Designing a minibinder for a HIT domain-containing protein

The binder covers a mostly loop-built surface where isoleucine, leucine, valine and proline lie among positively charged lysines and arginines. This surface belongs to a HIT domain-containing protein from unclassified candidate division Zixibacteria.

Target sequence: MSCIFCGIIKREKPAKIHFEDDTLIVFADILPRAALHLLICPKSHFLTLLDTPDEILLAILDRARTIARELGIEDNFRLVLNNGAKSGQIVEHLHFHFMSNAPHLESSSRR

Starting 91-residue binder: SLSYEEYYEKLEEEKKIARKAIDEVLEEYRELVEEAEYFDEEDIREVAEELKEIVVKRLREKYGIKEISYMLRLYVFLAIYYKLRDVAESR

In silico complex, binder last:
């Protein structure tokens, strides 16, 4: 397995999985940069925004809204895409960082 | 063989040890870390890879982690990468 995120999807690599359906997997970043730091990833291996079908991008954005609503942080999160290696994409599998420092999340960042 | 939960917990314990080793190596190479203010992204990745290998050796030899998992190597790389990037962006 050359892609670590594909390895996580196949359960060959450990991660704290927050959500999973047929299209997406959401798991905690191995090195959190906020009280809550999740990665929202398609299960299909797309490299960047430019390679990714619209319906997948819409599913990601819908998942981000759902996470925000469920956690009560609709007005206090960042959704970040580092698009391309020169912009800081380390793992070459499309993923959006969902991050928040809302005060009530500090103990929940370990989910 | 470890359960998935035990594997995850082992990784979390190893990350605590790795943070010590990372701090040691970053201090030992302080001048190189400070030079990161002049690095572009390719420089940051290259130096982070080199320092990661030094940390991995430290984890094996000083801290006794005989088998360094891919996940632990990634953790070490990212910690160094972000440290160097923070220096580069603080210019």
């Amino acid at each position: 397995m050359s892609c670590i995120f594909c390895g996580i999807i196949k359960r060959e690599k450990p991660a704290k999985i927050h959500f999973e359906d047929d299209t997406l997997i959401v798991f905690a970043d191995i090195l959190p940069r906020a009280a809550l730091h999740l990665l929202i990833c398609p299960k299909s291996h797309f490299l960047t925004l430019l390679d990714t079908p619209d319906e997948i991008l819409l599913a990601i954005l819908d998942r981000a809204r759902t996470i925000a609503r469920e956690l009560g942080i609709e007005d206090n999160f960042r959704l970040v895409l580092n698009n391309g290696a020169k912009s800081g994409q380390i793992v070459e599998h499309l993923h959006f960082h969902f991050m928040s420092n809302a005060p009530h999340l500090e103990s929940s960042s370990r989910r | 063989s470890l359960s998935y939960e035990e594997y995850y917990e082992k990784l979390e314990e190893e990350k605590k040890i790795a943070r010590k080793a990372i701090d040691e190596v970053l201090e030992e190479y302080r001048e190189l870390v400070e030079e990161a203010e002049y690095f572009d992204e390719e420089d940051i990745r290259e130096v982070a890879e080199e320092l990661k290998e030094i940390v991995v050796k430290r984890l094996r030899e000083k801290y006794g982690i005989k088998e360094i998992s891919y996940m632990l190597r990634l953790y070490v790389f990212l910690a160094i990468y972000y440290k160097l990037r923070d220096v580069a962006e603080s210019r």

All structures and binding effects here come from computation, not experiment. Mutations are always in the binder, and each variant is compared with the parent sequence, the best design so far.

1. Tyr7 touches target Pro14, Met71 touches target Ile4, Lys13, Pro14 and Ile30, and Leu74 touches target Ile4. With Tyr7Phe, Met71Phe and Leu74Met, does the binder become less sticky? Prediction: Yes, far less sticky. No reliable bound structure emerges, so contacts cannot explain the loss.

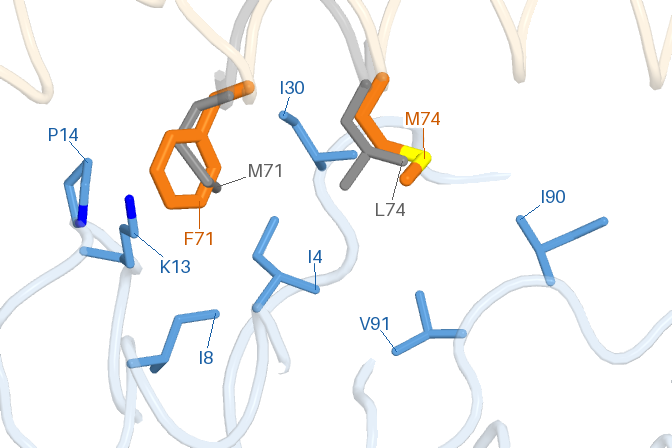
Met71Phe and Leu74Met are shown with old side chains gray, new ones orange, and target residues, including Ile4, Pro14 and Ile30, blue. In every panel, a dashed line is a polar contact in that particular model; a bond that most other predictions lack is treated as absent in the text.

2. Suppose someone swaps in Tyr7Glu, Arg45Gln and Met71Leu. Tyr7 and Met71 both touch target Pro14, while Arg45 hydrogen-bonds to the target backbone at Ala85 and Gln89. Is that an upgrade? Prediction: Yes, a large one, and this becomes the parent sequence. Glu7 and Leu71 keep the old contacts. Gln45 retains the Ala85 bond and meets target Ile90, Glu42 forms a salt bridge with target Lys86, and Leu74 reaches target Val91. These additions may help, but no single mutation can be credited.

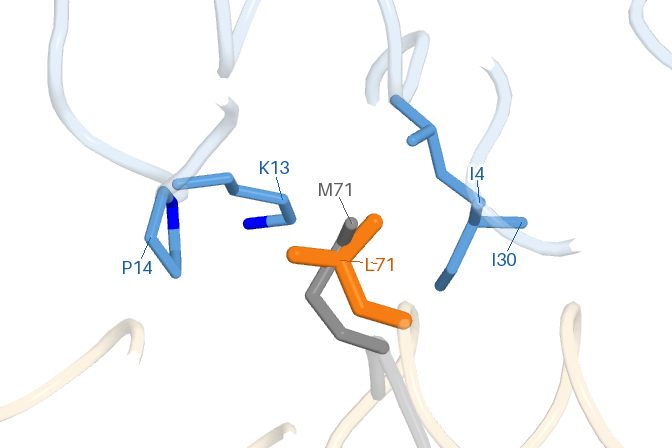
Met71Leu is shown with target Ile4, Lys13, Pro14 and Ile30.

3. Glu41, in helix 2, rests against target Lys86. If built, would Glu41Lys beat the parent sequence? Prediction: Probably not; it falls far short. Lys41 only grazes target Lys86 and Ser87, and Gln45 loses target Ile90. Repulsion between the lysines is the likely cause.

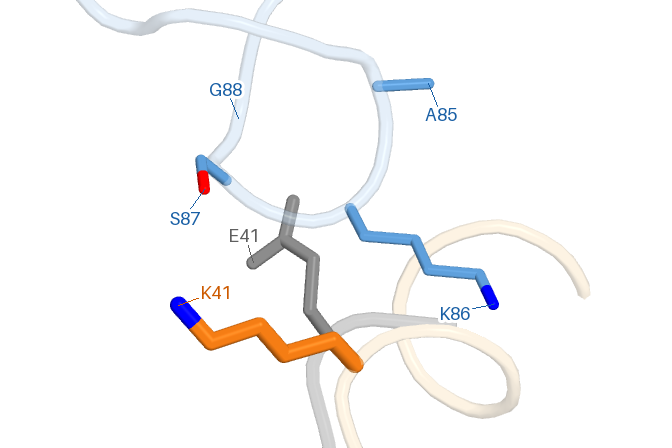
Glu41Lys is shown with target Ala85, Lys86, Ser87 and Gly88.

4. Glu42 pairs with target Lys86, Tyr75 covers target Ile30 and Leu31, and Leu78 meets target Ile90. Does a variant with Glu42Met, Tyr75Phe and Leu78His keep, gain or lose binding? Prediction: It likely loses a great deal. Its placement on the target is uncertain. Removing a salt bridge or putting polar histidine against isoleucine could contribute.

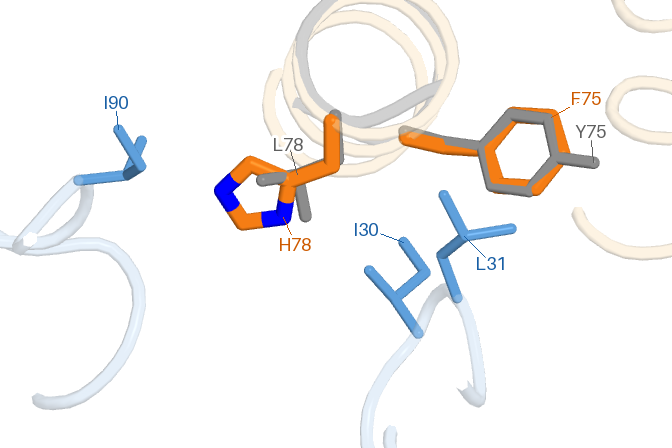
Leu78His and Tyr75Phe are overlaid on the parent's pose beside target Ile30, Leu31 and Ile90.

5. Leu71, in helix 3, sits among target Ile4, Lys13, Pro14 and Ile30. Does the Leu71Lys variant bind more tightly or more loosely? Prediction: Far more loosely. No convincing complex forms, plausibly because a positive charge suits neither the greasy patch nor target Lys13.

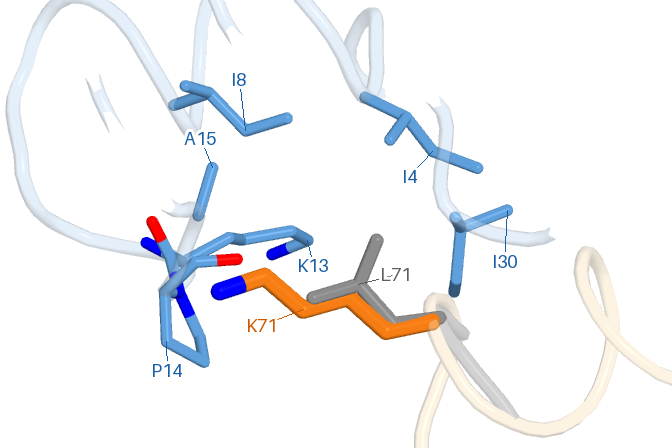
Leu71Lys is overlaid on the parent's pose near target Ile4, Lys13, Pro14 and Ile30.

6. Glu7 touches target Pro14, Glu41 target Lys86, and Leu74 target Ile4 and Val91. Do Glu7Tyr, Glu41Ser and Leu74Tyr give the target a stronger partner? Prediction: No, a weaker one. Tyr7 keeps its contact, Ser41 bonds to the target Lys86 backbone, and Tyr74 adds target Ile30, but Gln45 loses target Ile90. Giving up negative charge may outweigh the added contacts, though the mutations are not separated.

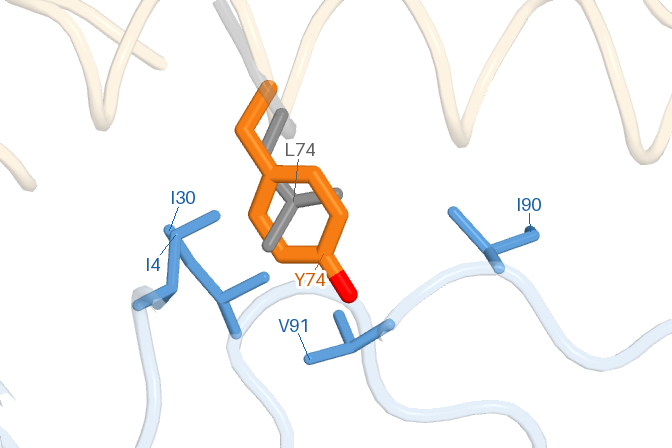
Leu74Tyr is shown with target Ile4, Ile30, Ile90 and Val91.

7. Tyr82, in helix 3, lies against target Leu31 and Arg33. With Tyr82Met, does the binder become less sticky? Prediction: Yes, less sticky. Met82 keeps only Arg33, Asp86 loses its salt bridge to that arginine, and Leu74 leaves target Ile4. The aromatic ring probably covers the leucine while steadying the arginine.

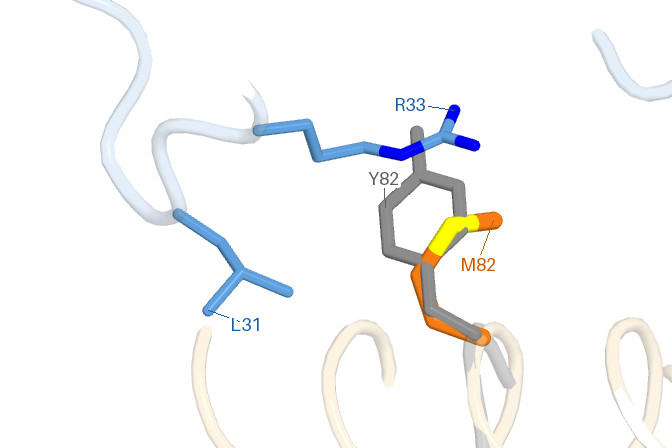
Tyr82Met is shown with target Leu31 and Arg33.

8. Suppose Tyr70Glu replaces the helix 3 tyrosine that now touches target Met1 and Lys13. Is that an upgrade? Prediction: Yes, an upgrade, and it joins the parent sequence. Glu70 lies against target Ile4 and Lys13 and forms a salt bridge with the latter, while Leu78 gains target Leu31. Charge pairing likely explains the benefit.

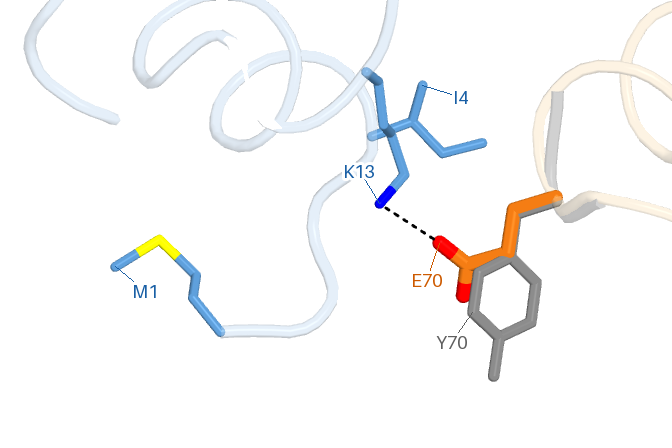
Tyr70Glu is shown with target Met1, Ile4 and Lys13.

9. Ala79, in helix 3, scarcely reaches target Leu31. Would an Ala79Trp variant beat the parent sequence? Prediction: Probably not; they are about even, so alanine stays. Tryptophan does settle against Leu31, but the extra contact apparently adds little.

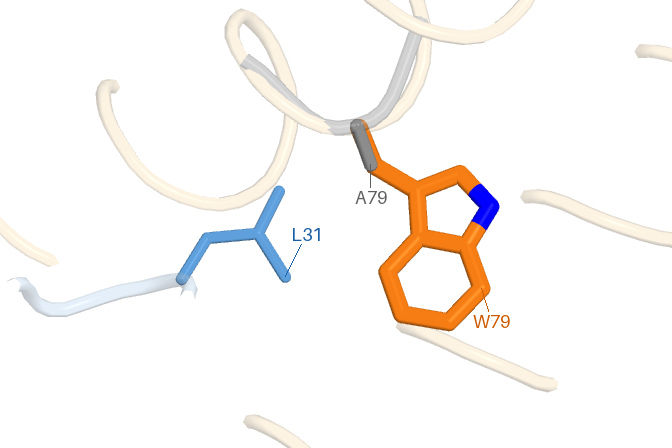
Ala79Trp is shown with target Leu31.

10. Lys83, in helix 3, has no lasting contact with the target. Is Lys83Glu expected to keep, gain or lose binding? Prediction: It likely gains binding, and is carried forward. Glu83 makes no steady contact either, so contacts do not explain the gain. Longer-range attraction to the positive surface is one possibility.

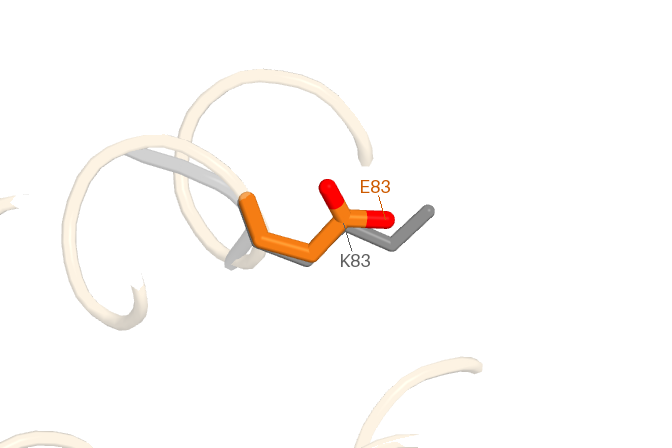
Lys83Glu is shown with no target residue close enough to draw.

11. Leu71 now touches target Lys13, Pro14 and Ile30. Does the Leu71Met variant bind more tightly or more loosely? Prediction: Neither; it binds about as well, and leucine stays. Met71 adds target Ile8 and helix 1 gains contacts, while Glu70 loses packing against target Ile4 and Lys13. Either nonpolar side chain seems to fit.

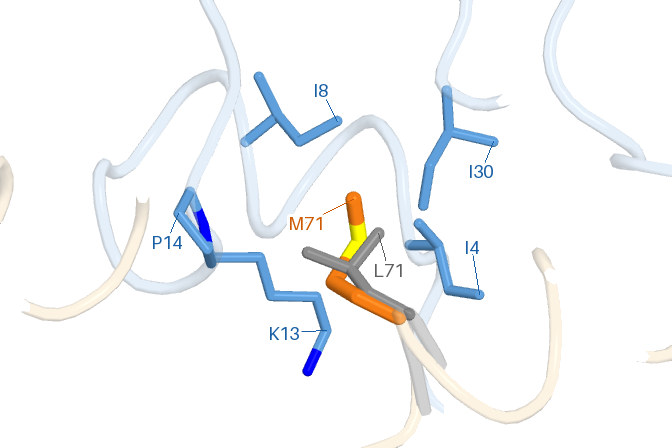
Leu71Met is shown with target Ile4, Ile8, Lys13, Pro14 and Ile30.

12. Glu41 touches target Lys86, Glu70 pairs with target Lys13, and Ala79 grazes target Leu31. Do Glu41Asp, Glu70Leu and Ala79Gly make a stronger partner? Prediction: No, a weaker one. Asp41 hardly reaches Lys86, Leu70 keeps its packing without the salt bridge, and Leu78 loses target Leu31. Glycine may also loosen helix 3, so any of the mutations could contribute.

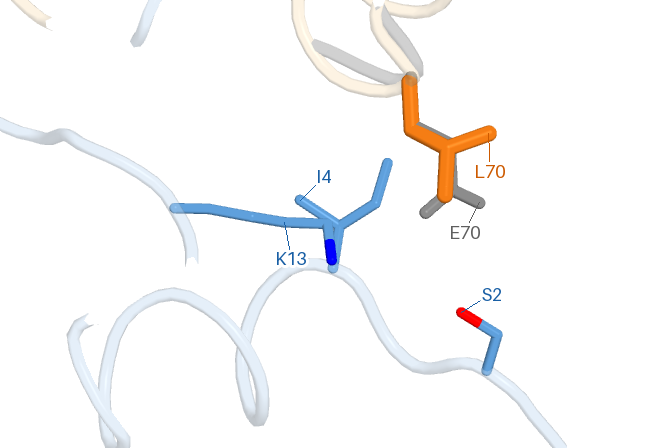
Glu70Leu is shown with target Ser2, Ile4 and Lys13.

13. Tyr4 touches target Arg11 and Pro14 and bonds to the target Ala15 backbone. Gln45 meets target Ala85 and Ile90, and Glu70 target Ile4 and Lys13. With Tyr4Leu, Gln45Arg and Glu70Asp, does the binder become less sticky? Prediction: No, about equally sticky, and the parent sequence stands. Leu4 trades the hydrogen bond for contact with target Lys13, Arg45 trades Ile90 for a backbone bond to target Gln89, and Asp70 preserves the salt bridge. Gains and losses may cancel.

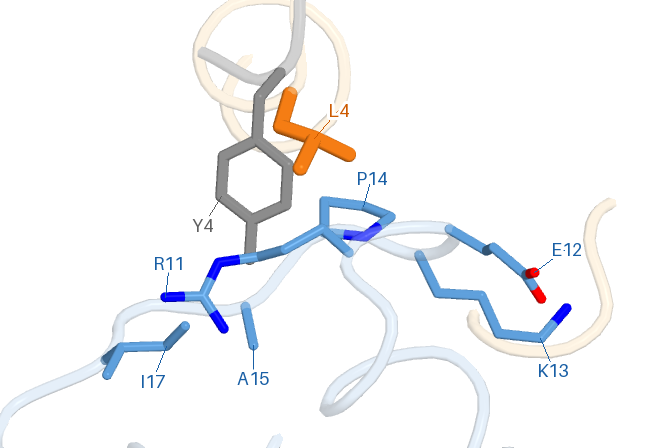
Tyr4Leu is shown with target Arg11, Lys13, Pro14 and Ala15.

14. Tyr8, in helix 1, lies across target Pro14, Ala15 and Lys16. Would swapping in Tyr8Gln be an upgrade? Prediction: No, a downgrade. Gln8 keeps Pro14 and bonds to the Ala15 backbone, which apparently cannot replace the ring's broad packing.

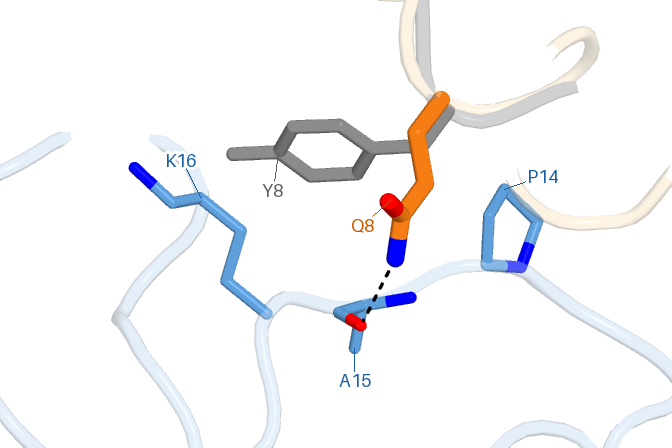
Tyr8Gln is shown with target Pro14, Ala15 and Lys16.

15. Tyr4 and Tyr8 cover the target loop around Pro14, and Phe77 meets target Ile90. Would a variant with Tyr4Trp, Tyr8Lys and Phe77Leu beat the parent sequence? Prediction: Probably not; it falls far short. Trp4 extends to target Ile17, but Lys8 retains only Pro14 and Leu77 merely brushes Ile90. Lost aromatic packing and a positive charge near target Lys16 are plausible causes.

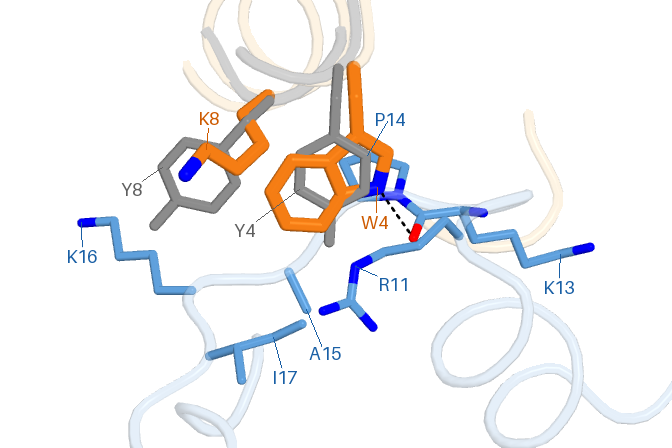
Tyr4Trp and Tyr8Lys are shown with target Arg11, Pro14, Lys16 and Ile17.

16. Tyr4, in helix 1, contacts target Arg11, Pro14 and Ala15. Does Tyr4Ile keep, gain or lose binding? Prediction: It likely keeps it, and tyrosine stays. The isoleucine lies against target Arg11, Lys13 and Pro14, while Glu70 and Leu78 lose some packing. The hydrogen bond to Ala15 appears dispensable.

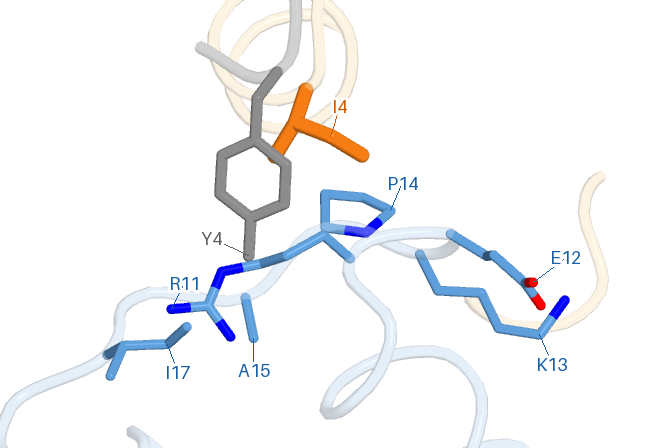
Tyr4Ile is shown with target Arg11, Lys13, Pro14 and Ala15.

The best design carries Tyr7Glu, Arg45Gln, Tyr70Glu, Met71Leu and Lys83Glu. It is predicted to bind far better than the start, with a confidently modelled interface.

Final sequence: SLSYEEEYEKLEEEKKIARKAIDEVLEEYRELVEEAEYFDEEDIQEVAEELKEIVVKRLREKYGIKEISELLRLYVFLAIYYELRDVAESR

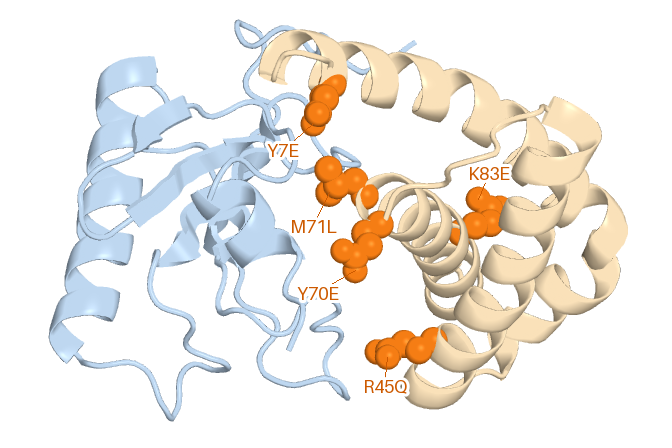
The final complex shows the target pale blue, the binder pale orange, and side chains that differ from the start as orange spheres.

The predictions favor a nonpolar core on helix 3 with acidic residues around it. In the final binder, Leu71, Leu74, Tyr75, Phe77, Leu78 and Tyr81 cover target Ile4, Pro14, Ile30, Leu31, Ile90 and Val91. Single mutations support leucine or methionine at binder position 71, and tyrosine at 8 and 82. Glutamate is favored at binder position 41, near target Lys86, at 70, paired with target Lys13, and at 83, without direct contact. Binder positions 4 and 79 are more tolerant. The predictions argue against lysine at 41 or 71, against giving up the rings at 8 and 82, and against assuming that extra contacts mean tighter binding.